# Mutating a minibinder against RimI

The target was the bacterial ribosomal protein S18 acetylase RimI.

Target sequence: MENSFSIRPVTPNDMATLKSLILGLAEHERRPQDVTGTEDEMRHWLFDRKIATALFAELDGQPIGYAIYYPVYGSYSARGRVYIEDIYFKPEVRGKGYGTKLLAHICKKALEEGYIGLEWSALDFNTGSIDYYLKLGAEKEKGRTYFDFSKECMEKLIARVSK

Starting binder, the first baseline: RGVQLDPTKDEALEIAIAAAERGDRYGYEEMARLVLSPESRARFEPLFDPSITPEERRELLEVLRAVARARAQ

The predicted pose of the binder on its target:
């Protein structure tokens, strides 16, 4: 029997399955405790607020991986790019190029919709993955430091300037 | 977050060999687990032991390269 690889949009009814795969990614990164989002929060942000697109990769109709991505705006070019938040596959299906196929699918959709490129990040320690990204023609961005501003910091700043 | 582009096993092994040649344990382990069994991976752990001699390292790297050649058949 031949395995059928396919890609489909995640639906609001898929939140349990999607969360299970997100937990798989977090376990792979040794940070399962960082997955604090509920299925209701996922459904709200993905489908009510529509801030990102989620896809399943499937074999014989069974989800074996996922991707999450969203548009970003470049003010200098005045054009959209796509940021890849996640691409993850279950351990038992790795080494078969499925993640690259899923990225290619996203590339095709992005180009069809007029986006001019893709972006993603990697943990510095994932040097093998980084080598593969470079082999595919991705370039490491230089000269930027990214900052995180917590809700607490946001609240303090608002209070500071309101006085 | 994590972007697992999932190379083919042959691509992963090529990358793992290059990582081992640089002494990059993390890059080697990340890619080698896609293609090598735990037993096979353990065989090459001495590549990352600070006490390995240059001669031992060269020999072990050549074994790893031979594994890659055998898979390409």

All structures and outcomes here were predicted by computer, and none was tested experimentally.

## Variant 1

Under R1F/D24Y/E30D, interaction with the target was predicted to be disfavoured. Binder Arg1 had rested against the target's acidic Glu85 and Asp86, while binder Asp24 and Glu30 hydrogen-bonded to the target's Thr127–Ser129 stretch. Aromatic rings and a shorter acid may have suited these polar sites poorly, but the variant could not be placed reliably.

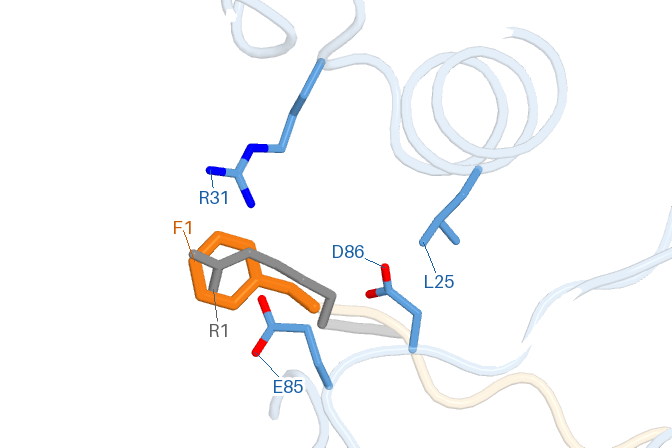
R1F near target Glu85 and Asp86, with the old side chain gray, the new one orange and target residues blue. Only one of the repeated predictions is pictured each time, with dashes for its possible hydrogen bonds; the description keeps to bonds found in a majority of the models.

## Variant 2

With Q4M/L5Q/A18D, the modelled binder held the target less avidly, and its position was uncertain. Binder Gln4 had hydrogen-bonded to target His28, and binder Leu5 had nestled against target Leu103, Tyr132 and Tyr133. Putting a polar amide among those hydrophobic groups was plausibly costly. Binder Ala18 had made no lasting contact.

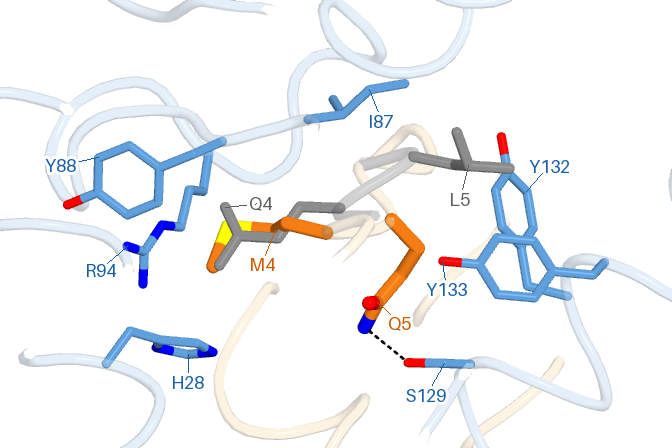
Q4M/L5Q near target His28, Tyr132 and Tyr133.

## Variant 3

Incorporating R1Q/G2Q/D6W boosted predicted affinity, and this variant became the baseline. Binder Asp6 had hydrogen-bonded to the target's Gly95–Tyr98 backbone; Trp6 instead laid its broad ring against target His28 and Arg94. Binder Gln1 kept the backbone pairing with target Glu85, and binder Gln2 added side-chain contact with target Glu29 and Leu123. The added surface may have outweighed the lost hydrogen bonds, though no single mutation could be credited.

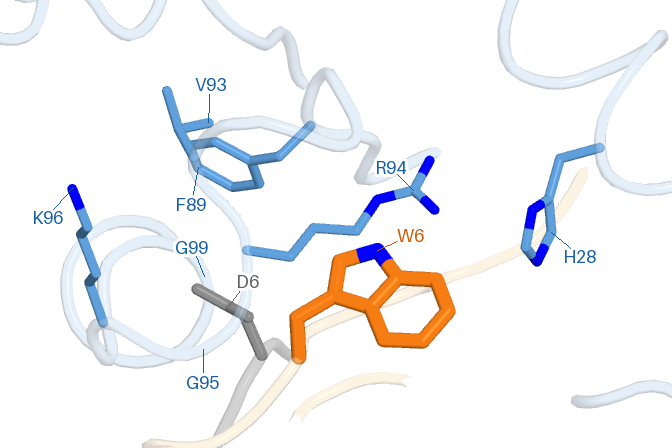
D6W near target His28, Arg94 and Gly95.

## Variant 4

Computationally, the binder carrying Q2Y/I15Y/E30W bound far less favourably than the baseline and had no dependable placement. Binder Gln2 had paired with target Glu85 and Ile87, while binder Ile15 and Glu30 both lay against target Gly128. Large rings may have crowded these close approaches.

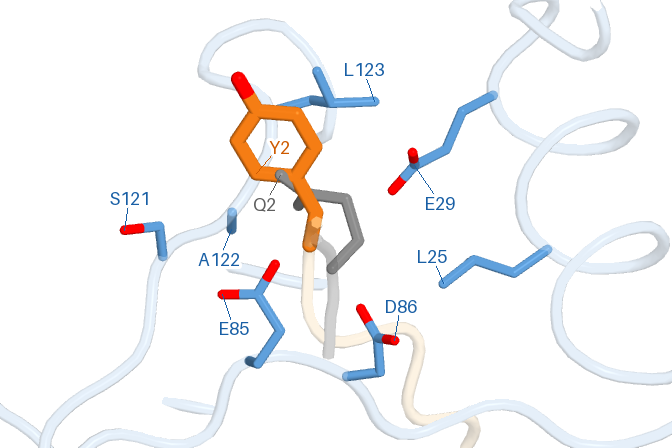
Q2Y near target Glu29, Glu85 and Leu123.

## Variant 5

Under Q4M/L5Q/W6D, predicted interaction was strongly disfavoured, leaving the binding mode unresolved. The mutations removed the binder's tryptophan from target His28 and Arg94 and repeated the changes at positions 4 and 5 from variant 2. Since the starting binder had accommodated Asp6, suspicion fell on that repeated pair, especially the loss of hydrophobic Leu5.

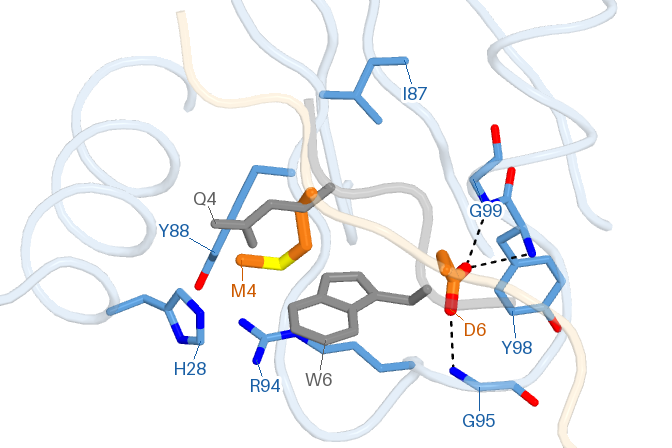
W6D/Q4M near target His28, Ile87 and Arg94.

## Variant 6

With Q4L/R22Q/A42E, the binder was expected to bind more avidly, and all three mutations were carried forward. Binder Leu4 retained contact with target His28 and backbone pairing with target Ile87, while binder Trp6 gained target Tyr88 and Phe89 as neighbours. This fuller aromatic contact perhaps offset the salt bridge lost between binder Arg22 and target Asp131. Binder position 42 stayed off the interface.

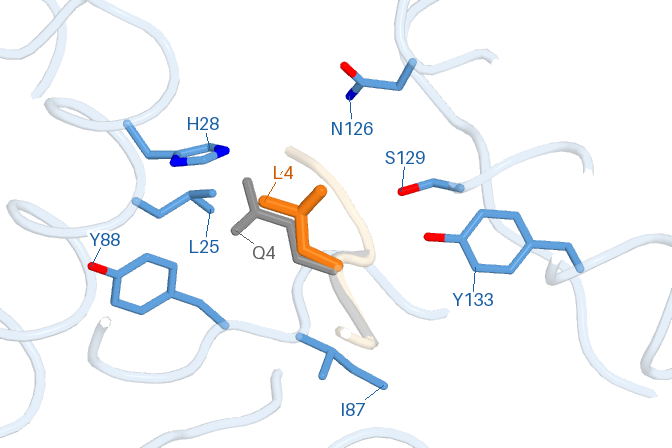
Q4L near target Leu25, His28 and Ile87.

## Variant 7

Incorporating W6M/P7S/E11Q sharply reduced predicted affinity, and no trustworthy complex emerged. Binder Trp6 had spanned target His28, Tyr88, Phe89 and Arg94, while binder Pro7 and Glu11 met target Tyr132. A slimmer methionine and a more flexible serine probably supported these contacts less well.

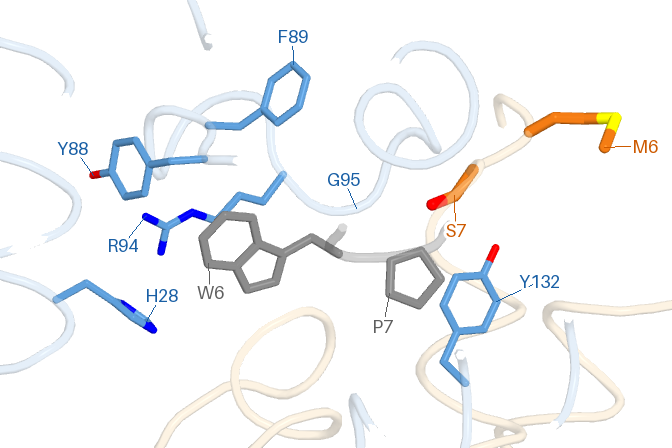
W6M/P7S laid onto the baseline's pose, near target Tyr88, Phe89 and Tyr132.

## Variant 8

In the calculations, E30K/M31S/L34F compared very unfavourably with the baseline, and its docking was ambiguous. Binder Glu30 had hydrogen-bonded to the backbone of target Gly128 and Ser129, near the start of a helix, where exposed amides welcome negative charge. Lysine reversed that charge, and serine shortened the adjoining binder Met31. Binder Leu34 had only grazed target Arg94 and Gly95.

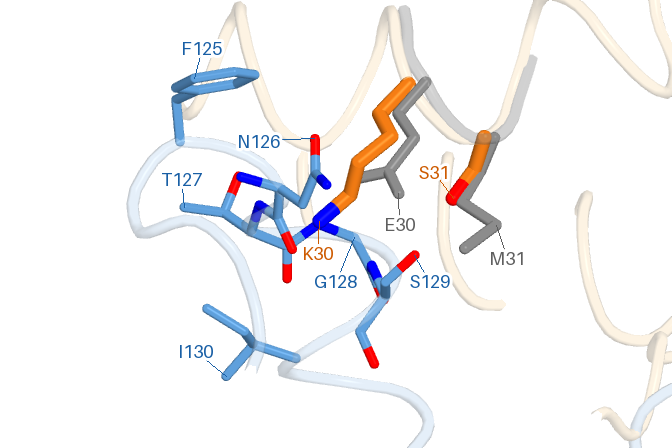
E30K/M31S laid onto the baseline's pose, near target Asn126, Gly128 and Ser129.

## Variant 9

Under K9G/Y26A/E30A, modelled interaction was heavily disfavoured. Binder Gly9 kept its backbone bond to target Gly95 but lost lysine's side-chain contact, and binder position 26 remained marginal. Binder Ala30 lost all of glutamate's contacts, and binder Met31 slipped off target Ser129. Losing this polar anchor was the likeliest cause, although it was not tested alone.

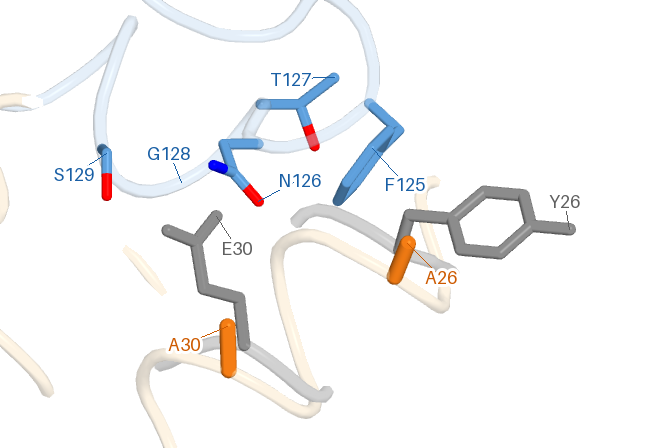
E30A/Y26A near target Phe125, Gly128 and Ser129.

## Variant 10

With Q1H/W6E/E30S, the binder was predicted to bind much less avidly, in no well-defined orientation. Binder Gln1 had hydrogen-bonded to target Glu85. At position 6, glutamate offered no ring to target Tyr88 and Phe89, and at position 30, serine was probably too short to reach target Ser129.

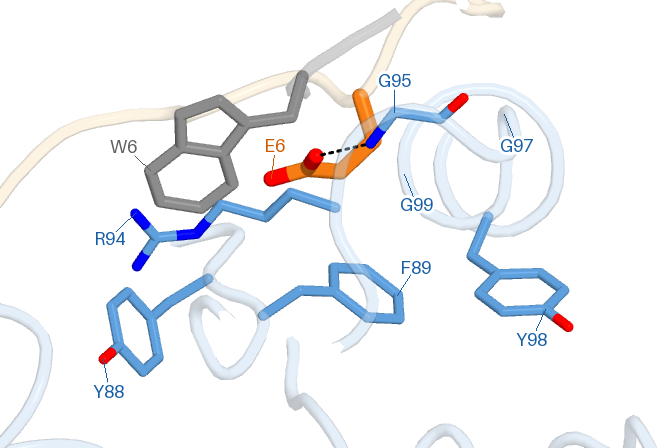
W6E near target Tyr88, Phe89 and Arg94.

## Variant 11

Incorporating K9E/E30A/L34Y greatly lowered computed affinity. The mutations reversed the binder's charge beside target Gly95, enlarged a peripheral residue near target Arg94 and again removed the carboxylate facing target Ser129. Unlike variant 9, this one could not be positioned with confidence, so the other mutations may have compounded the loss of binder Glu30.

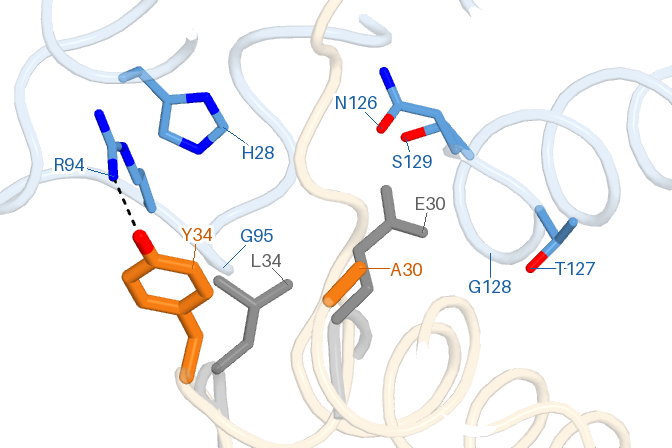
E30A/L34Y near target Arg94, Gly95 and Ser129.

## Variant 12

Computationally, the binder carrying L4F/Q22R/R58A bound more favourably than the baseline and replaced it. Binder Phe4 covered target Leu25 as well as His28, a good setting for a flat, nonpolar ring. Binder Arg22 restored the salt bridge to target Asp131, although binder Asp24 now lay near that same acid. Either gain could have contributed; binder position 58 had no stable contact before or after.

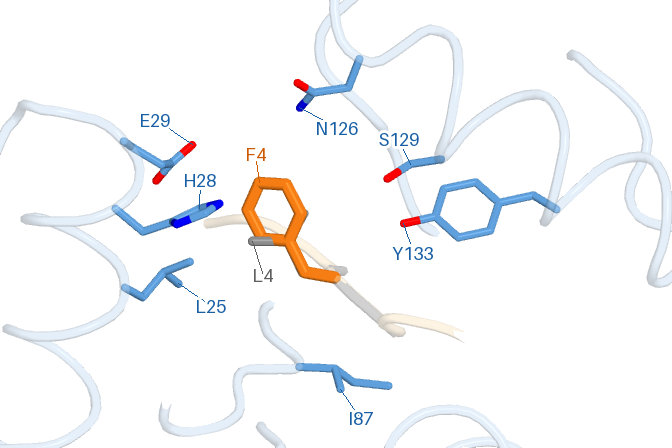
L4F near target Leu25, His28 and Ile87.

## Variant 13

Under L5V/Y26L/L34W, interaction was computed to be disfavoured. Binder Leu26 and Trp34 made firmer contact with target Phe125 and Arg94, respectively. However, the shorter binder Val5 lost target Leu103 and the backbone bond to target Gly99. Filling this hydrophobic pocket seemed to matter more than adding contacts at the rim.

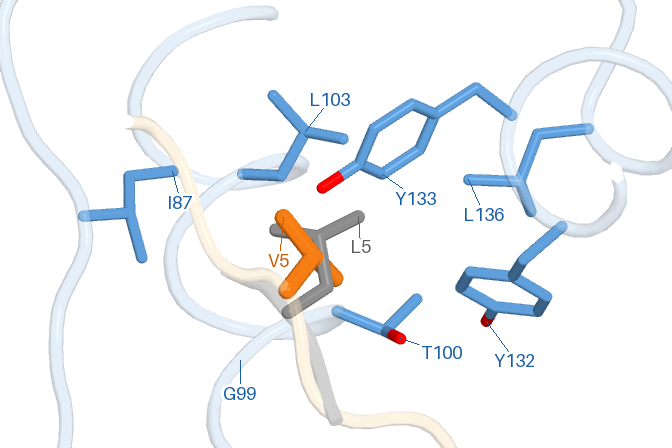
L5V near target Gly99, Leu103 and Tyr133.

## Variant 14

With F4L/L5M/D24E, the binder was expected to bind far less avidly. Binder Leu4 kept phenylalanine's partners. Binder Met5 reached target Trp120 but lost target Tyr132 and the Gly99 bond, suggesting a poorer fit than branched leucine. Binder Glu24 gave up aspartate's hydrogen bond to target Thr127 while remaining near the like-charged target Asp131.

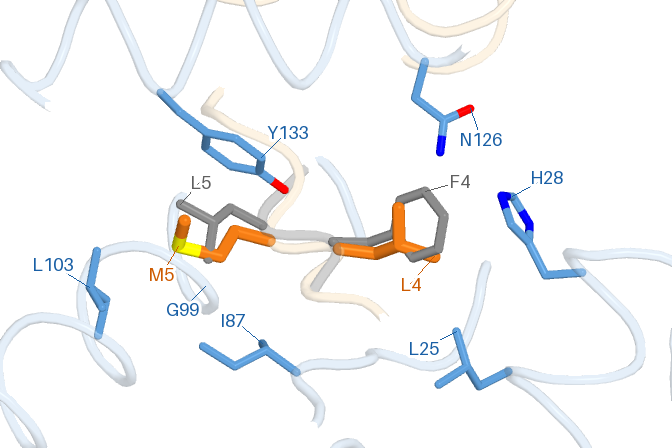
L5M/F4L near target Leu25, His28 and Leu103.

## Variant 15

Incorporating Q1D/W6R/K9S cut predicted affinity steeply and left the binder's location in doubt. Binder position 1 had adjoined target Glu85 and Asp86, and position 6 target Arg94, so both new charges risked repulsion. Binder Ser9 also offered target Gly95 less surface than lysine had.

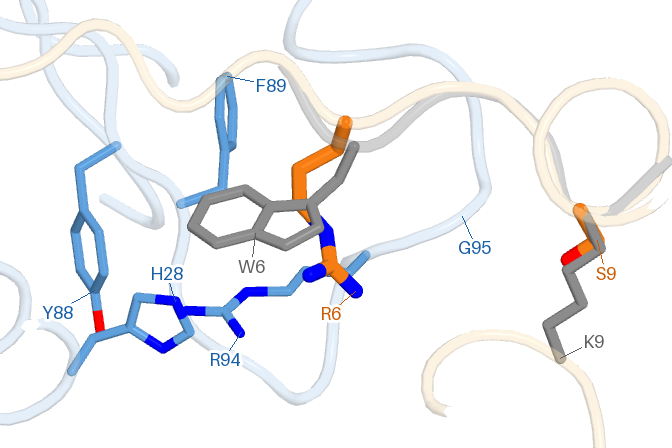
W6R/K9S near target Tyr88, Arg94 and Gly95.

## Variant 16

In the modelling, Q1R/Q2I/F4M bound less favourably than the baseline. Binder Arg1 touched target Glu85 but lacked glutamine's backbone hydrogen bonds. Binder Ile2 gained target Leu123 while losing a bond to target Asp86, and binder Met4 no longer covered target Leu25 or His28. The binder's strand thus appeared less firmly seated.

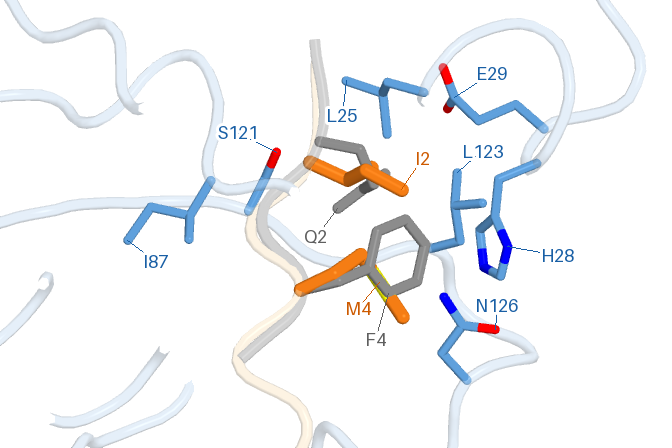
Q2I/F4M near target Leu25, His28 and Leu123.

## Variant 17

Under Q1R/W6D/L34Y, predicted interaction was greatly disfavoured. Binder Asp6 recovered its hydrogen bonds to the target's Gly95–Tyr98 backbone but surrendered tryptophan's contacts with target His28, Tyr88 and Phe89. Binder Arg1 approached the like-charged target Arg31, and binder Tyr34 leaned on target Arg94. Those polar bonds seemed a poor exchange for aromatic contact, though the charge clash may also have counted.

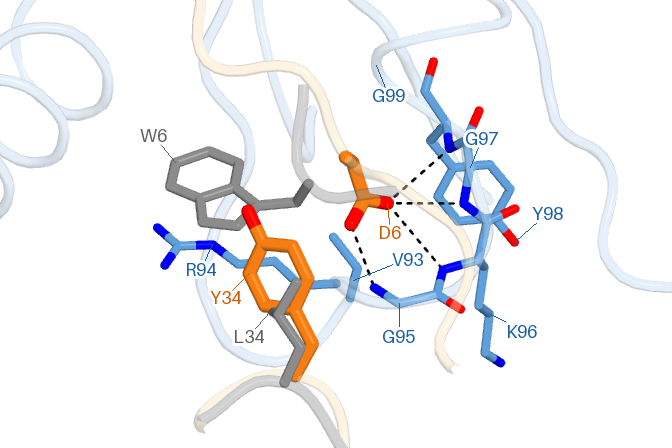
W6D/L34Y near target Arg94, Gly95 and Gly97.

## What the predictions favour

Variant 12 was the best design, with a confidently modelled interface and far better predicted binding than the start. It carried R1Q/G2Q/Q4F/D6W/A42E/R58A.

Final sequence: QQVFLWPTKDEALEIAIAAAERGDRYGYEEMARLVLSPESRERFEPLFDPSITPEERAELLEVLRAVARARAQ

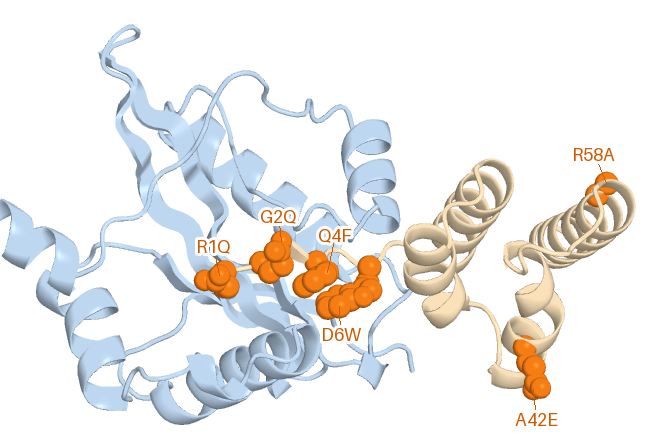
The final complex, with the target pale blue, the binder pale orange and side chains that differ from the start as orange spheres.

Because mutations came in groups, individual preferences remained inferences. The predictions favoured an N-terminal binder strand paired with target Glu85–Ile87, with glutamines at positions 1 and 2 and Val3 against target Ile84 and Trp120. They favoured binder Phe4 over target Leu25 and His28, binder Leu5 in the pocket beside target Leu103, Tyr132 and Tyr133, and binder Trp6 across target His28, Tyr88, Phe89 and Arg94.

At the second, more polar patch, they favoured binder Glu30 and Met31 against target Gly128 and Ser129, binder Asp24 bonded to target Thr127, and binder Arg22 paired with target Asp131. On the binder, they argued against replacing Leu5 or Glu30, giving up the rings at positions 4 and 6, placing a charge at position 1, or relying on extra bulk at position 34 to make up for weakened central contacts.